# Editing a nanobody against a GNAT family N-acetyltransferase

The target is a GNAT family N-acetyltransferase from Pseudomonadota.

Target sequence: MHIALHDKSLEIRLTRAAQQALARRATPLVAEMELLFSCLLRKRVHFGEVLAQSTPVNDRLAVRFRPIMTRHCSVAEGGRTPPSDDFPIANPRPYVPSWLAIDYRRGEWVGTFGYVN

Starting nanobody, numbered sequentially rather than by an antibody scheme: QVQLVESGGGLVQPGGSLRLSCAASGFSFSDNSEYQTGWFRQAPGQGLEAVAAIAFFGGYTYYADSVKGRFTISRDNSKNTLYLQMNSLRAEDTAVYYCAAHNLGTSRGGGGLDYWGQGTLVTVSS

Backbone model:
Amino acid sequence: MHIALHDKSLEIRLTRAAQQALARRATPLVAEMELLFSCLLRKRVHFGEVLAQSTPVNDRLAVRFRPIMTRHCSVAEGGRTPPSDDFPIANPRPYVPSWLAIDYRRGEWVGTFGYVN
Amino acid sequence: QVQLVESGGGLVQPGGSLRLSCAASGFSFSDNSEYQTGWFRQAPGQGLEAVAAIAFFGGYTYYADSVKGRFTISRDNSKNTLYLQMNSLRAEDTAVYYCAAHNLGTSRGGGGLDYWGQGTLVTVSS
Repeated sequence: MHIALHDKSLEIRLTRAAQQALARRATPLVAEMELLFSCLLRKRVHFGEVLAQSTPVNDRLAVRFRPIMTRHCSVAEGGRTPPSDDFPIANPRPYVPSWLAIDYRRGEWVGTFGYVN
Repeated sequence: QVQLVESGGGLVQPGGSLRLSCAASGFSFSDNSEYQTGWFRQAPGQGLEAVAAIAFFGGYTYYADSVKGRFTISRDNSKNTLYLQMNSLRAEDTAVYYCAAHNLGTSRGGGGLDYWGQGTLVTVSS
């Protein structure tokens, strides 16, 4: 299924497990696609229930693209998110993902997103 | 199979210039659009520092504050080569410089870099 985000088409890919888990929810799920601007770009999907600044996919799912930045740069493995703030990009369209994949495994939401060349 | 090979290091006086090259093989910058590449350095007795990086999309580049205005990162996709032009060199720029690459598009994401070169020594001394 497809939605528009910053005038770019975003494909939403749900596994059967994710579809079933969404149908059982009392409140909509929000998938936040985070692109961290640091010494290297990093990406993460954060799941929550805050609908502010989100774009509806359906009555059970909304998405948000959030560019964030930090002055802290760690090349060592760790995966921890350093202190960060919103990154107000003048033209966000090149950074908006082309697809978002969502799964539900062992009671946890799992998300990944990517781009098309 | 993936290799990154740096070249262009050497001895230079303060105020001088060097151009580092990083030849990539085993993958192509043209064929995998989510690769990010960059230069990292380690001075004697110091930790690893990110110097400059370039992403495949959106024109995003990163420079450490200590090198802004003096260093320029660039990439030639047809030659599969990353460059670092270093101008107005200072003694504190003395380090082993590494080329590294990370594929943003893999599901394994995370904080680490996937591939590293062997390093090239830059010495800035009178």

Every structure and binding effect described here is a computed prediction, not a measurement.

## CDR1, CDR2 and the tip of CDR3

Step 1. Is complex formation favoured or disfavoured by the binder edits Glu34→Trp and Tyr60→Val?

Result: Strongly disfavoured in the prediction, so the starting design stays. In CDR1, binder Glu34 forms a salt bridge with target Lys43 and a hydrogen bond to the backbone of target Tyr115. In CDR2, Tyr60 lies against target Phe37, Leu41 and Tyr95 and bonds to the Ser38 backbone. The variant cannot be placed reliably, but tryptophan lacks the charge and valine lacks both reach and a hydroxyl, so either could be responsible.

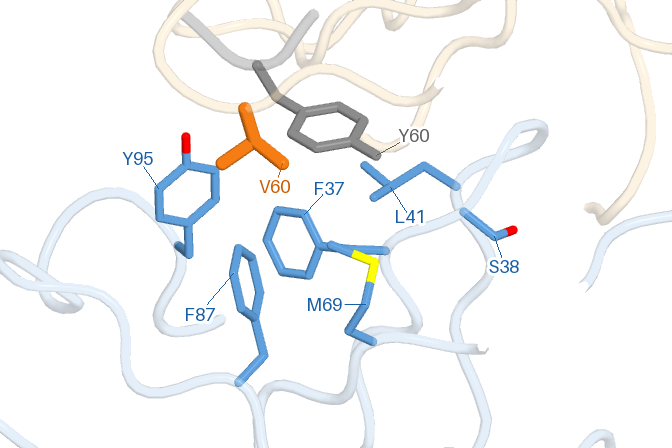
Tyr60→Val near target Phe37, Ser38, Leu41 and Tyr95, with the old side chain gray, the new one orange and target residues blue. In every panel, a dashed line is a polar contact in that particular model; a bond that most other predictions lack is treated as absent in the text.

Step 2. How do Phe56→Leu, Gly59→Leu and Gly110→Tyr alter the way the binder recognises the target?

Result: Predicted recognition improves, and all three edits carry forward. In CDR2, Leu56 nestles against target Leu41, Tyr95 and Tyr115, where phenylalanine had no lasting contact. Leu59 turns a faint touch on target Tyr95 into packing with Pro94 and Tyr95. In CDR3, where glycine only grazed target Arg42, Tyr110 hydrogen-bonds to target Glu34 and meets Leu36, Arg42 to Arg44 and Arg80 to Pro82. Burying more surface probably helps, though no edit can be credited alone.

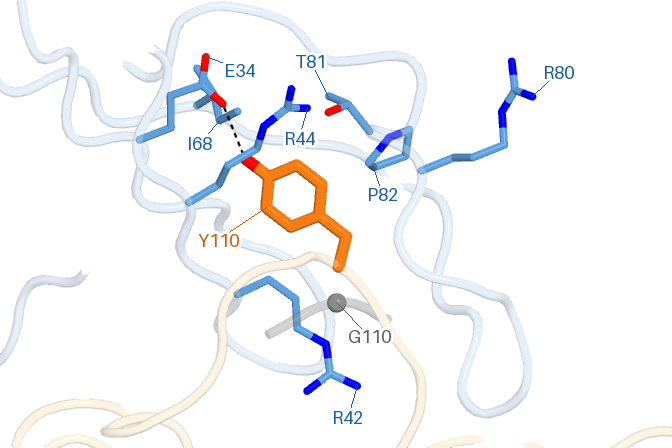
Gly110→Tyr near target Glu34, Arg42, Arg44 and Pro82, with the old binder laid onto the new pose.

Step 3. If Phe57→Leu and Tyr110→Gly were made, would binding suffer?

Result: Yes, predicted binding suffers, and neither edit is kept. Binder Phe57 rests on the target's terminal Tyr115, Val116 and Asn117, which the smaller leucine fails to hold. Gly110 gives up the tyrosine's packing and hydrogen bond, merely brushing target Gly78. Losing either ring could explain the decline.

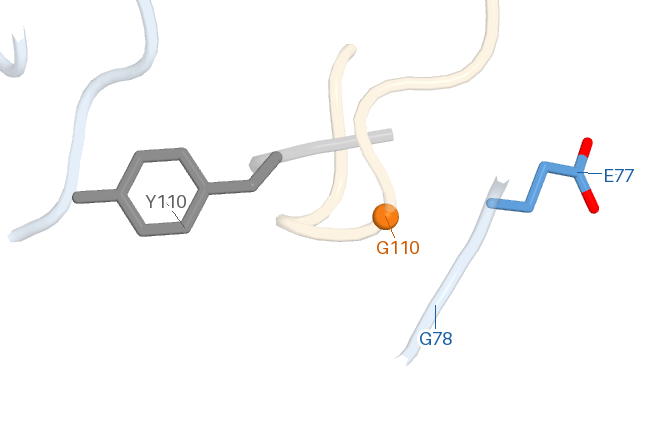
Tyr110→Gly near target Glu77 and Gly78, with the old binder laid onto the new pose.

Step 4. Do Glu34→Phe and Gly112→Trp leave the target bound more firmly than the best design so far does?

Result: No, far less firmly in the model, and both are dropped. Binder Trp112 packs along target Val75 to Gly78, a loop that glycine hardly reached. Binder Phe34, however, only skims target Gly114 and Tyr115 and loses glutamate's hydrogen bond to the Tyr115 backbone. That polar loss may outweigh the added packing, or the tryptophan may itself strain CDR3.

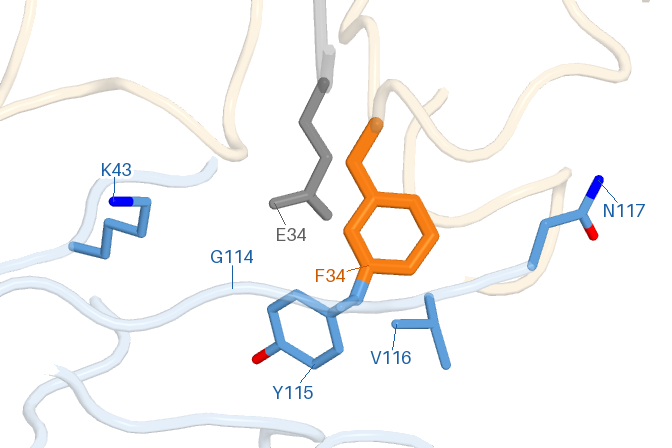
Binder Glu34→Phe near target Lys43, Gly114 and Tyr115.

Step 5. How would you rate Gly105→Arg and Ser107→Met as changes to binding?

Result: Most likely neutral, by prediction, and neither is adopted. Both original CDR3 residues sit at the fringe of the interface. Binder Arg105 now meets target Trp99 and bonds to the Val116 backbone, while binder Met107 leans on target Arg42. These gains may be offset because the new arginine approaches the like-charged target Arg13, and binder Phe57 slips off target Tyr115 and Asn117.

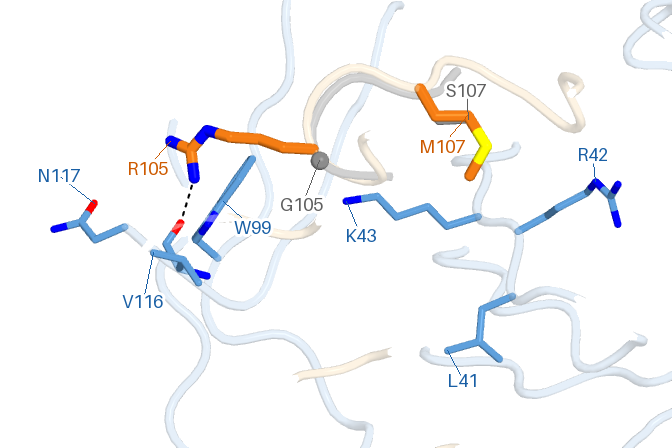
Ser107→Met and Gly105→Arg near target Arg42, Lys43, Trp99 and Val116.

## CDR2 around target Leu41 and Tyr95

Step 6. Do Leu56→Gly, Phe57→Leu and Tyr60→Phe raise, lower or preserve binding?

Result: They lower predicted binding and are discarded. Binder positions 56 and 57 both lose their footing on the largely nonpolar surface around target Tyr115. Binder Phe60 still meets target Phe37 and Leu41 but, lacking a hydroxyl, cannot bond to the Ser38 backbone. Each edit removes something, so their shares of the loss are unclear.

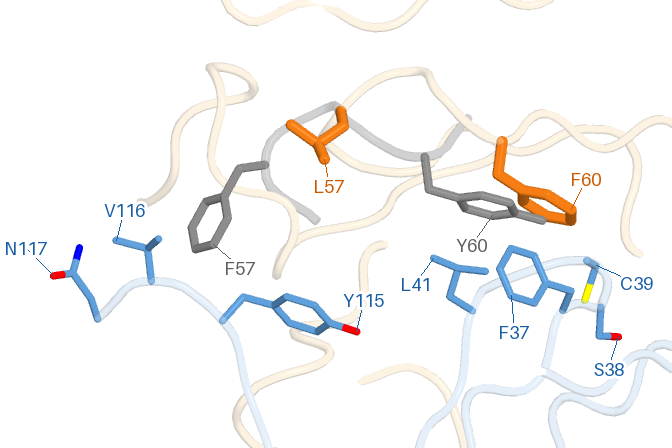
Tyr60→Phe and Phe57→Leu near target Phe37, Ser38, Leu41 and Tyr115.

Step 7. Is complex formation favoured or disfavoured by Leu59→Phe and Gly105→Pro?

Result: Disfavoured, as modelled, so the step 2 design stays. Binder Phe59 covers target Pro94 and Tyr95 as leucine did, and its backbone adds a hydrogen bond to Tyr95. Binder Pro105 reaches target Arg42, where glycine only brushed Lys43 and Trp99. These local contacts do not explain the decline. Proline may restrict CDR3, which would fit binder Tyr110 losing its bond to target Glu34.

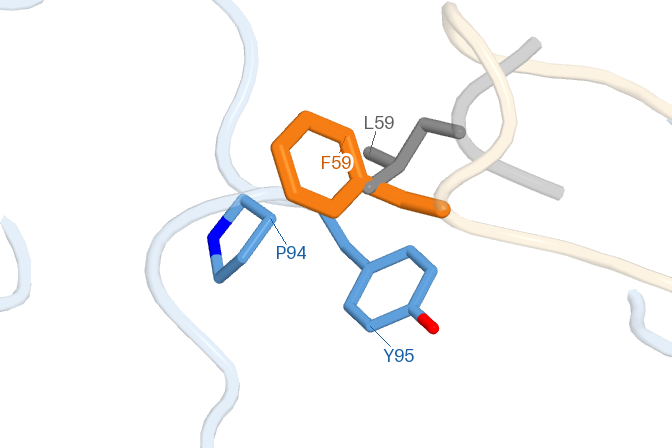
Leu59→Phe beside target Pro94 and Tyr95.

## CDR3 and the target strand at Arg42

Step 8. What do Arg108→Trp and Gly112→Ile do to the binder's fit with the target?

Result: Modelled recognition improves, and both edits join the best design so far. Binder Arg108 touched target Thr112 but sat near the like-charged target Arg105. Trp108 instead lies across target Glu34, Leu36, Arg42, Lys43, Arg44 and Thr81, where the long carbon stems of charged side chains can support a broad ring. Binder His102 and Ser107 also gain hydrogen bonds, to target Leu41 and Arg42 respectively. Binder Ile112 makes only glancing contact, as glycine did, so tryptophan seems the likelier contributor, though it is not tested alone.

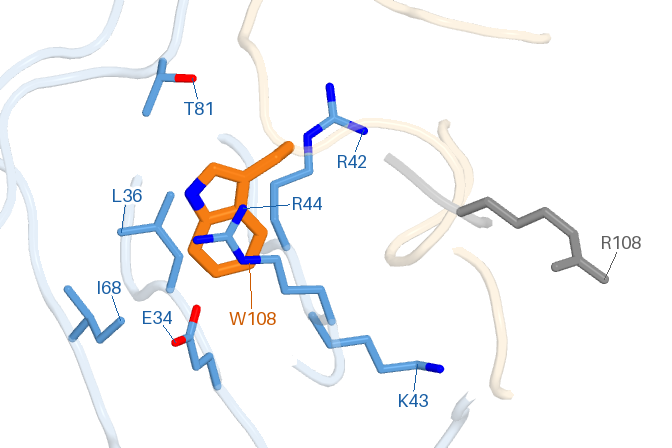
Arg108→Trp near target Glu34, Leu36 and Arg42 to Arg44, with the old binder laid onto the new pose.

Step 9. Would binding suffer with Trp108→Met and Tyr110→Ser?

Result: Yes, it is predicted to suffer, and both are dropped. Binder Met108 keeps target Arg42 to Arg44 but misses Glu34, Leu36 and Thr81. Binder Tyr110 has by now shifted onto target Ser38, Leu40, Thr70 and Pro82, with hydrogen bonds to His72 and Gly78, whereas serine only grazes target Glu77 to Gly79. The smaller side chains plausibly leave too much surface uncovered.

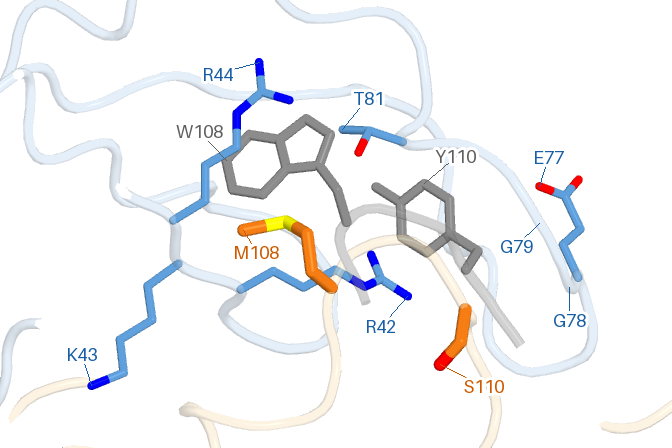
Trp108→Met and Tyr110→Ser near target Arg42 to Arg44 and Glu77 to Gly79.

Step 10. With Gln36→Asp, Trp108→Arg and Ile112→Gly, is the target held more firmly than by the best design so far?

Result: No, less firmly in the prediction, and none is kept. Binder Arg108 trades the tryptophan's broad packing for renewed proximity to target Arg105. In CDR1, Asp36 touches target Leu40 and keeps glutamine's bond to the Leu41 backbone, but loses the one to Cys39. Binder position 112 stays marginal. This fits an important role for Trp108, although the aspartate may also cost something.

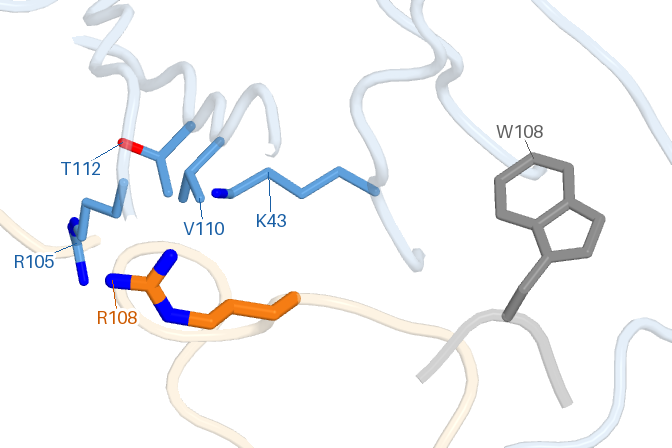
Trp108→Arg near target Lys43, Arg105 and Thr112, with the old binder laid onto the new pose.

Step 11. How do Tyr62→Arg and Tyr110→Arg rate as changes to target recognition?

Result: Neutral, most likely, as computed, so the step 8 design stays. Binder Arg62 rests against target Cys39 just as tyrosine did. Binder Arg110 sheds the tyrosine's contacts, and its backbone bonds to target Arg42 instead. With Trp108 present, the ring at 110 appears replaceable.

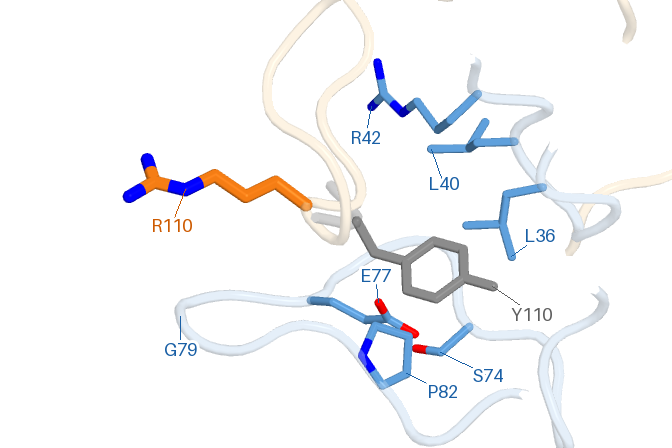
Tyr110→Arg near target Leu40, Arg42, Glu77 and Pro82.

Step 12. Is binding raised, lowered or preserved by Tyr110→Gly and Gly111→Tyr?

Result: Predicted binding is preserved, and the edits are not adopted. Binder Gly110 scarcely reaches target Arg42 and Glu77. Binder Tyr111 finds no stable partner and loses glycine's backbone bond to target Val75. A new backbone bond between binder Gly109 and target Gly79 may partly compensate, but the contacts do not fully explain why so much can be lost at so little cost.

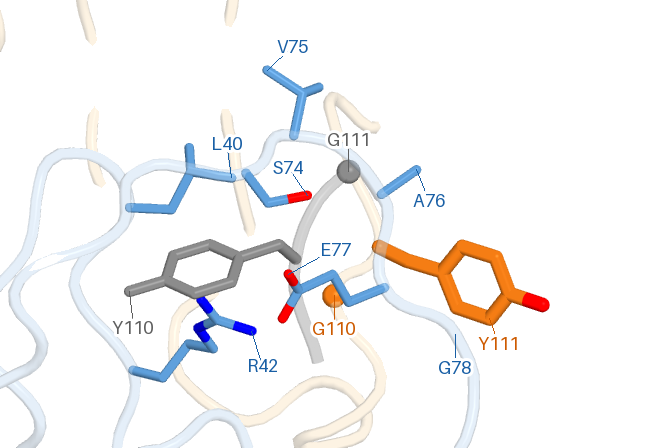
Tyr110→Gly and Gly111→Tyr near target Arg42, Val75 and Glu77.

## The target loop at Ser38 to Leu41 and its surroundings

Step 13. Do Gln36→Ile, Leu56→Trp and Leu59→Ile favour or disfavour complex formation?

Result: They are predicted to disfavour it greatly and are discarded. No dependable bound arrangement emerges, so only the old contacts offer clues. Isoleucine cannot reproduce binder Gln36's hydrogen bonds to the backbone of target Cys39 and Leu41. Tryptophan may crowd binder Leu56's place by target Leu41 and Tyr115, and the differently branched binder Ile59 may fit less well on target Pro94 and Tyr95.

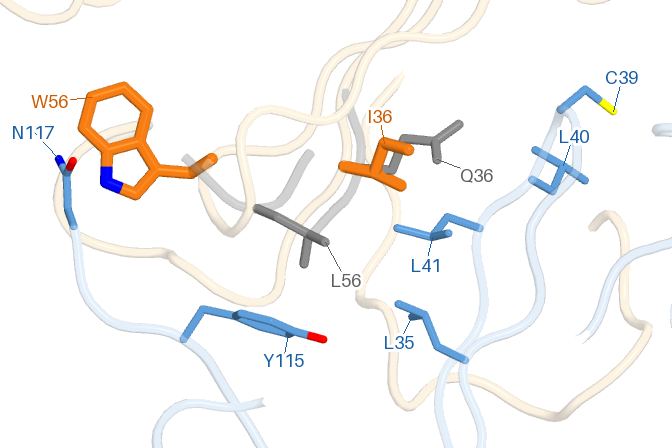
Leu56→Trp and Gln36→Ile near target Cys39, Leu41 and Tyr115, with the variant laid onto the earlier design's pose.

Step 14. How do Ser30→Pro and Tyr60→Arg change the way the binder engages the target?

Result: Computed recognition improves, and both carry forward. Binder Arg60 matches tyrosine's contacts, packing with target Phe37 and Leu41 and bonding to the Ser38 backbone. Both side chains offer a nonpolar body tipped with a hydrogen-bond donor. In CDR1, position 30 has no lasting contact before or after. The contacts at these positions do not explain the gain, though proline might steady the loop.

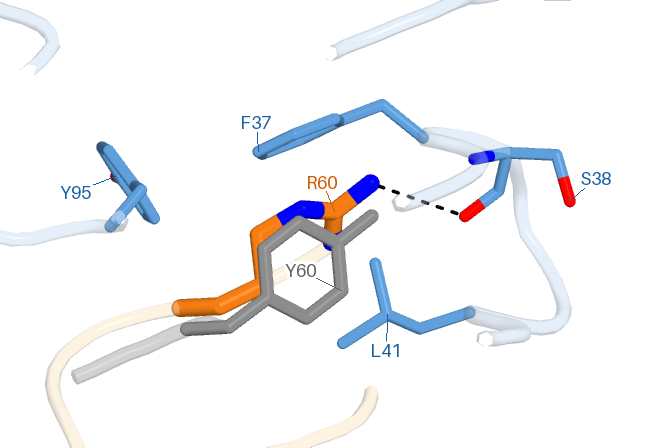
Tyr60→Arg near target Phe37, Ser38, Leu41 and Tyr95.

Step 15. If Phe57→Arg, Leu59→Thr and Tyr110→Ser were made, would recognition suffer?

Result: Yes, severely in the model, and none is kept. Binder Arg57 touches and bonds to target Asn117 but gives up Tyr115 and Val116. Binder Thr59 keeps target Tyr95 and loses Pro94. Binder Ser110 abandons target His72 and Pro82, the tyrosine's current partners. Since Tyr110 proved replaceable earlier, the reduced nonpolar packing in CDR2 is the likelier cause.

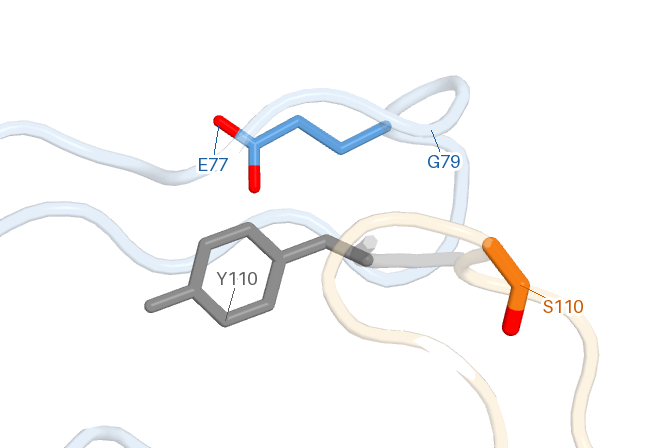
Tyr110→Ser near target Glu77 and Gly79, with the old binder laid onto the new pose.

Step 16. Do Asp31→Phe and Gly109→Asp give a firmer hold on the target than the best design so far has?

Result: No, the predicted hold is much weaker, and both are dropped. Binder position 31 has no steady contact with either side chain. Binder Asp109 meets target Gly79 but lacks glycine's backbone bond to target Arg42. Binder Asn103 also loses its bond to that arginine, binder Trp108 leaves target Glu34, and binder Phe57 leaves target Tyr115. Glycine may permit a CDR3 turn that aspartate disturbs, although an effect of Phe31 on CDR1 cannot be excluded.

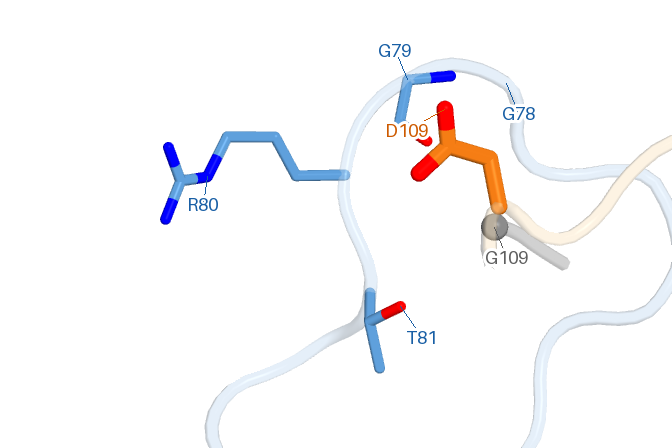
Gly109→Asp near target Gly78, Gly79, Arg80 and Thr81.

## The whole interface

The best design overall comes from step 14 and is predicted to bind far better than the starting nanobody. It carries Ser30→Pro, Phe56→Leu, Gly59→Leu, Tyr60→Arg, Arg108→Trp, Gly110→Tyr and Gly112→Ile, and its interface is modelled with confidence.

Final sequence: QVQLVESGGGLVQPGGSLRLSCAASGFSFPDNSEYQTGWFRQAPGQGLEAVAAIALFGLRTYYADSVKGRFTISRDNSKNTLYLQMNSLRAEDTAVYYCAAHNLGTSWGYGILDYWGQGTLVTVSS

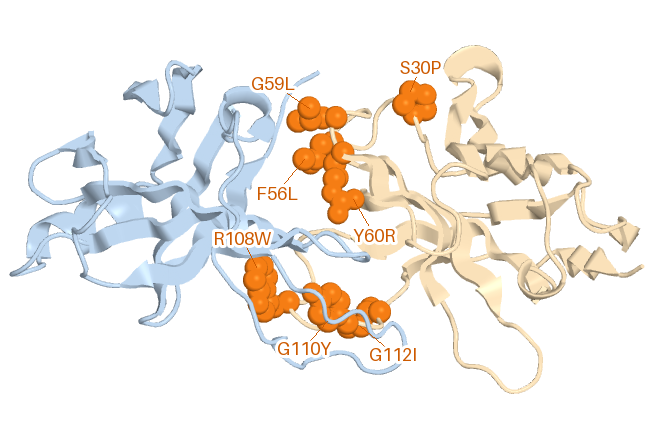
The whole final complex, with the target pale blue, the binder pale orange and side chains that differ from the start as orange spheres.

What does this target want from a binder? Because the edits come in groups, each preference is an inference. In CDR2, the predictions favour nonpolar Leu56, Phe57 and Leu59 over target Leu41, Pro94, Tyr95 and Tyr115 to Asn117. Binder position 60 suits a long hydrogen-bond donor, arginine or tyrosine, that reaches the target's Ser38 backbone. In CDR1, they favour polar anchors, with Glu34 facing target Lys43 and Gln36 bonding to the backbone of target Cys39 and Leu41.

In CDR3, the predictions favour a broad aromatic side chain at 108 across target Arg42 to Arg44, with a flexible glycine at 109. Binder positions 62 and 110 look more tolerant once Trp108 is present. The predictions argue against hydrophobic replacements for the CDR1 anchors, smaller or polar side chains in the nonpolar CDR2 patch, and a positive charge at 108 near target Arg105.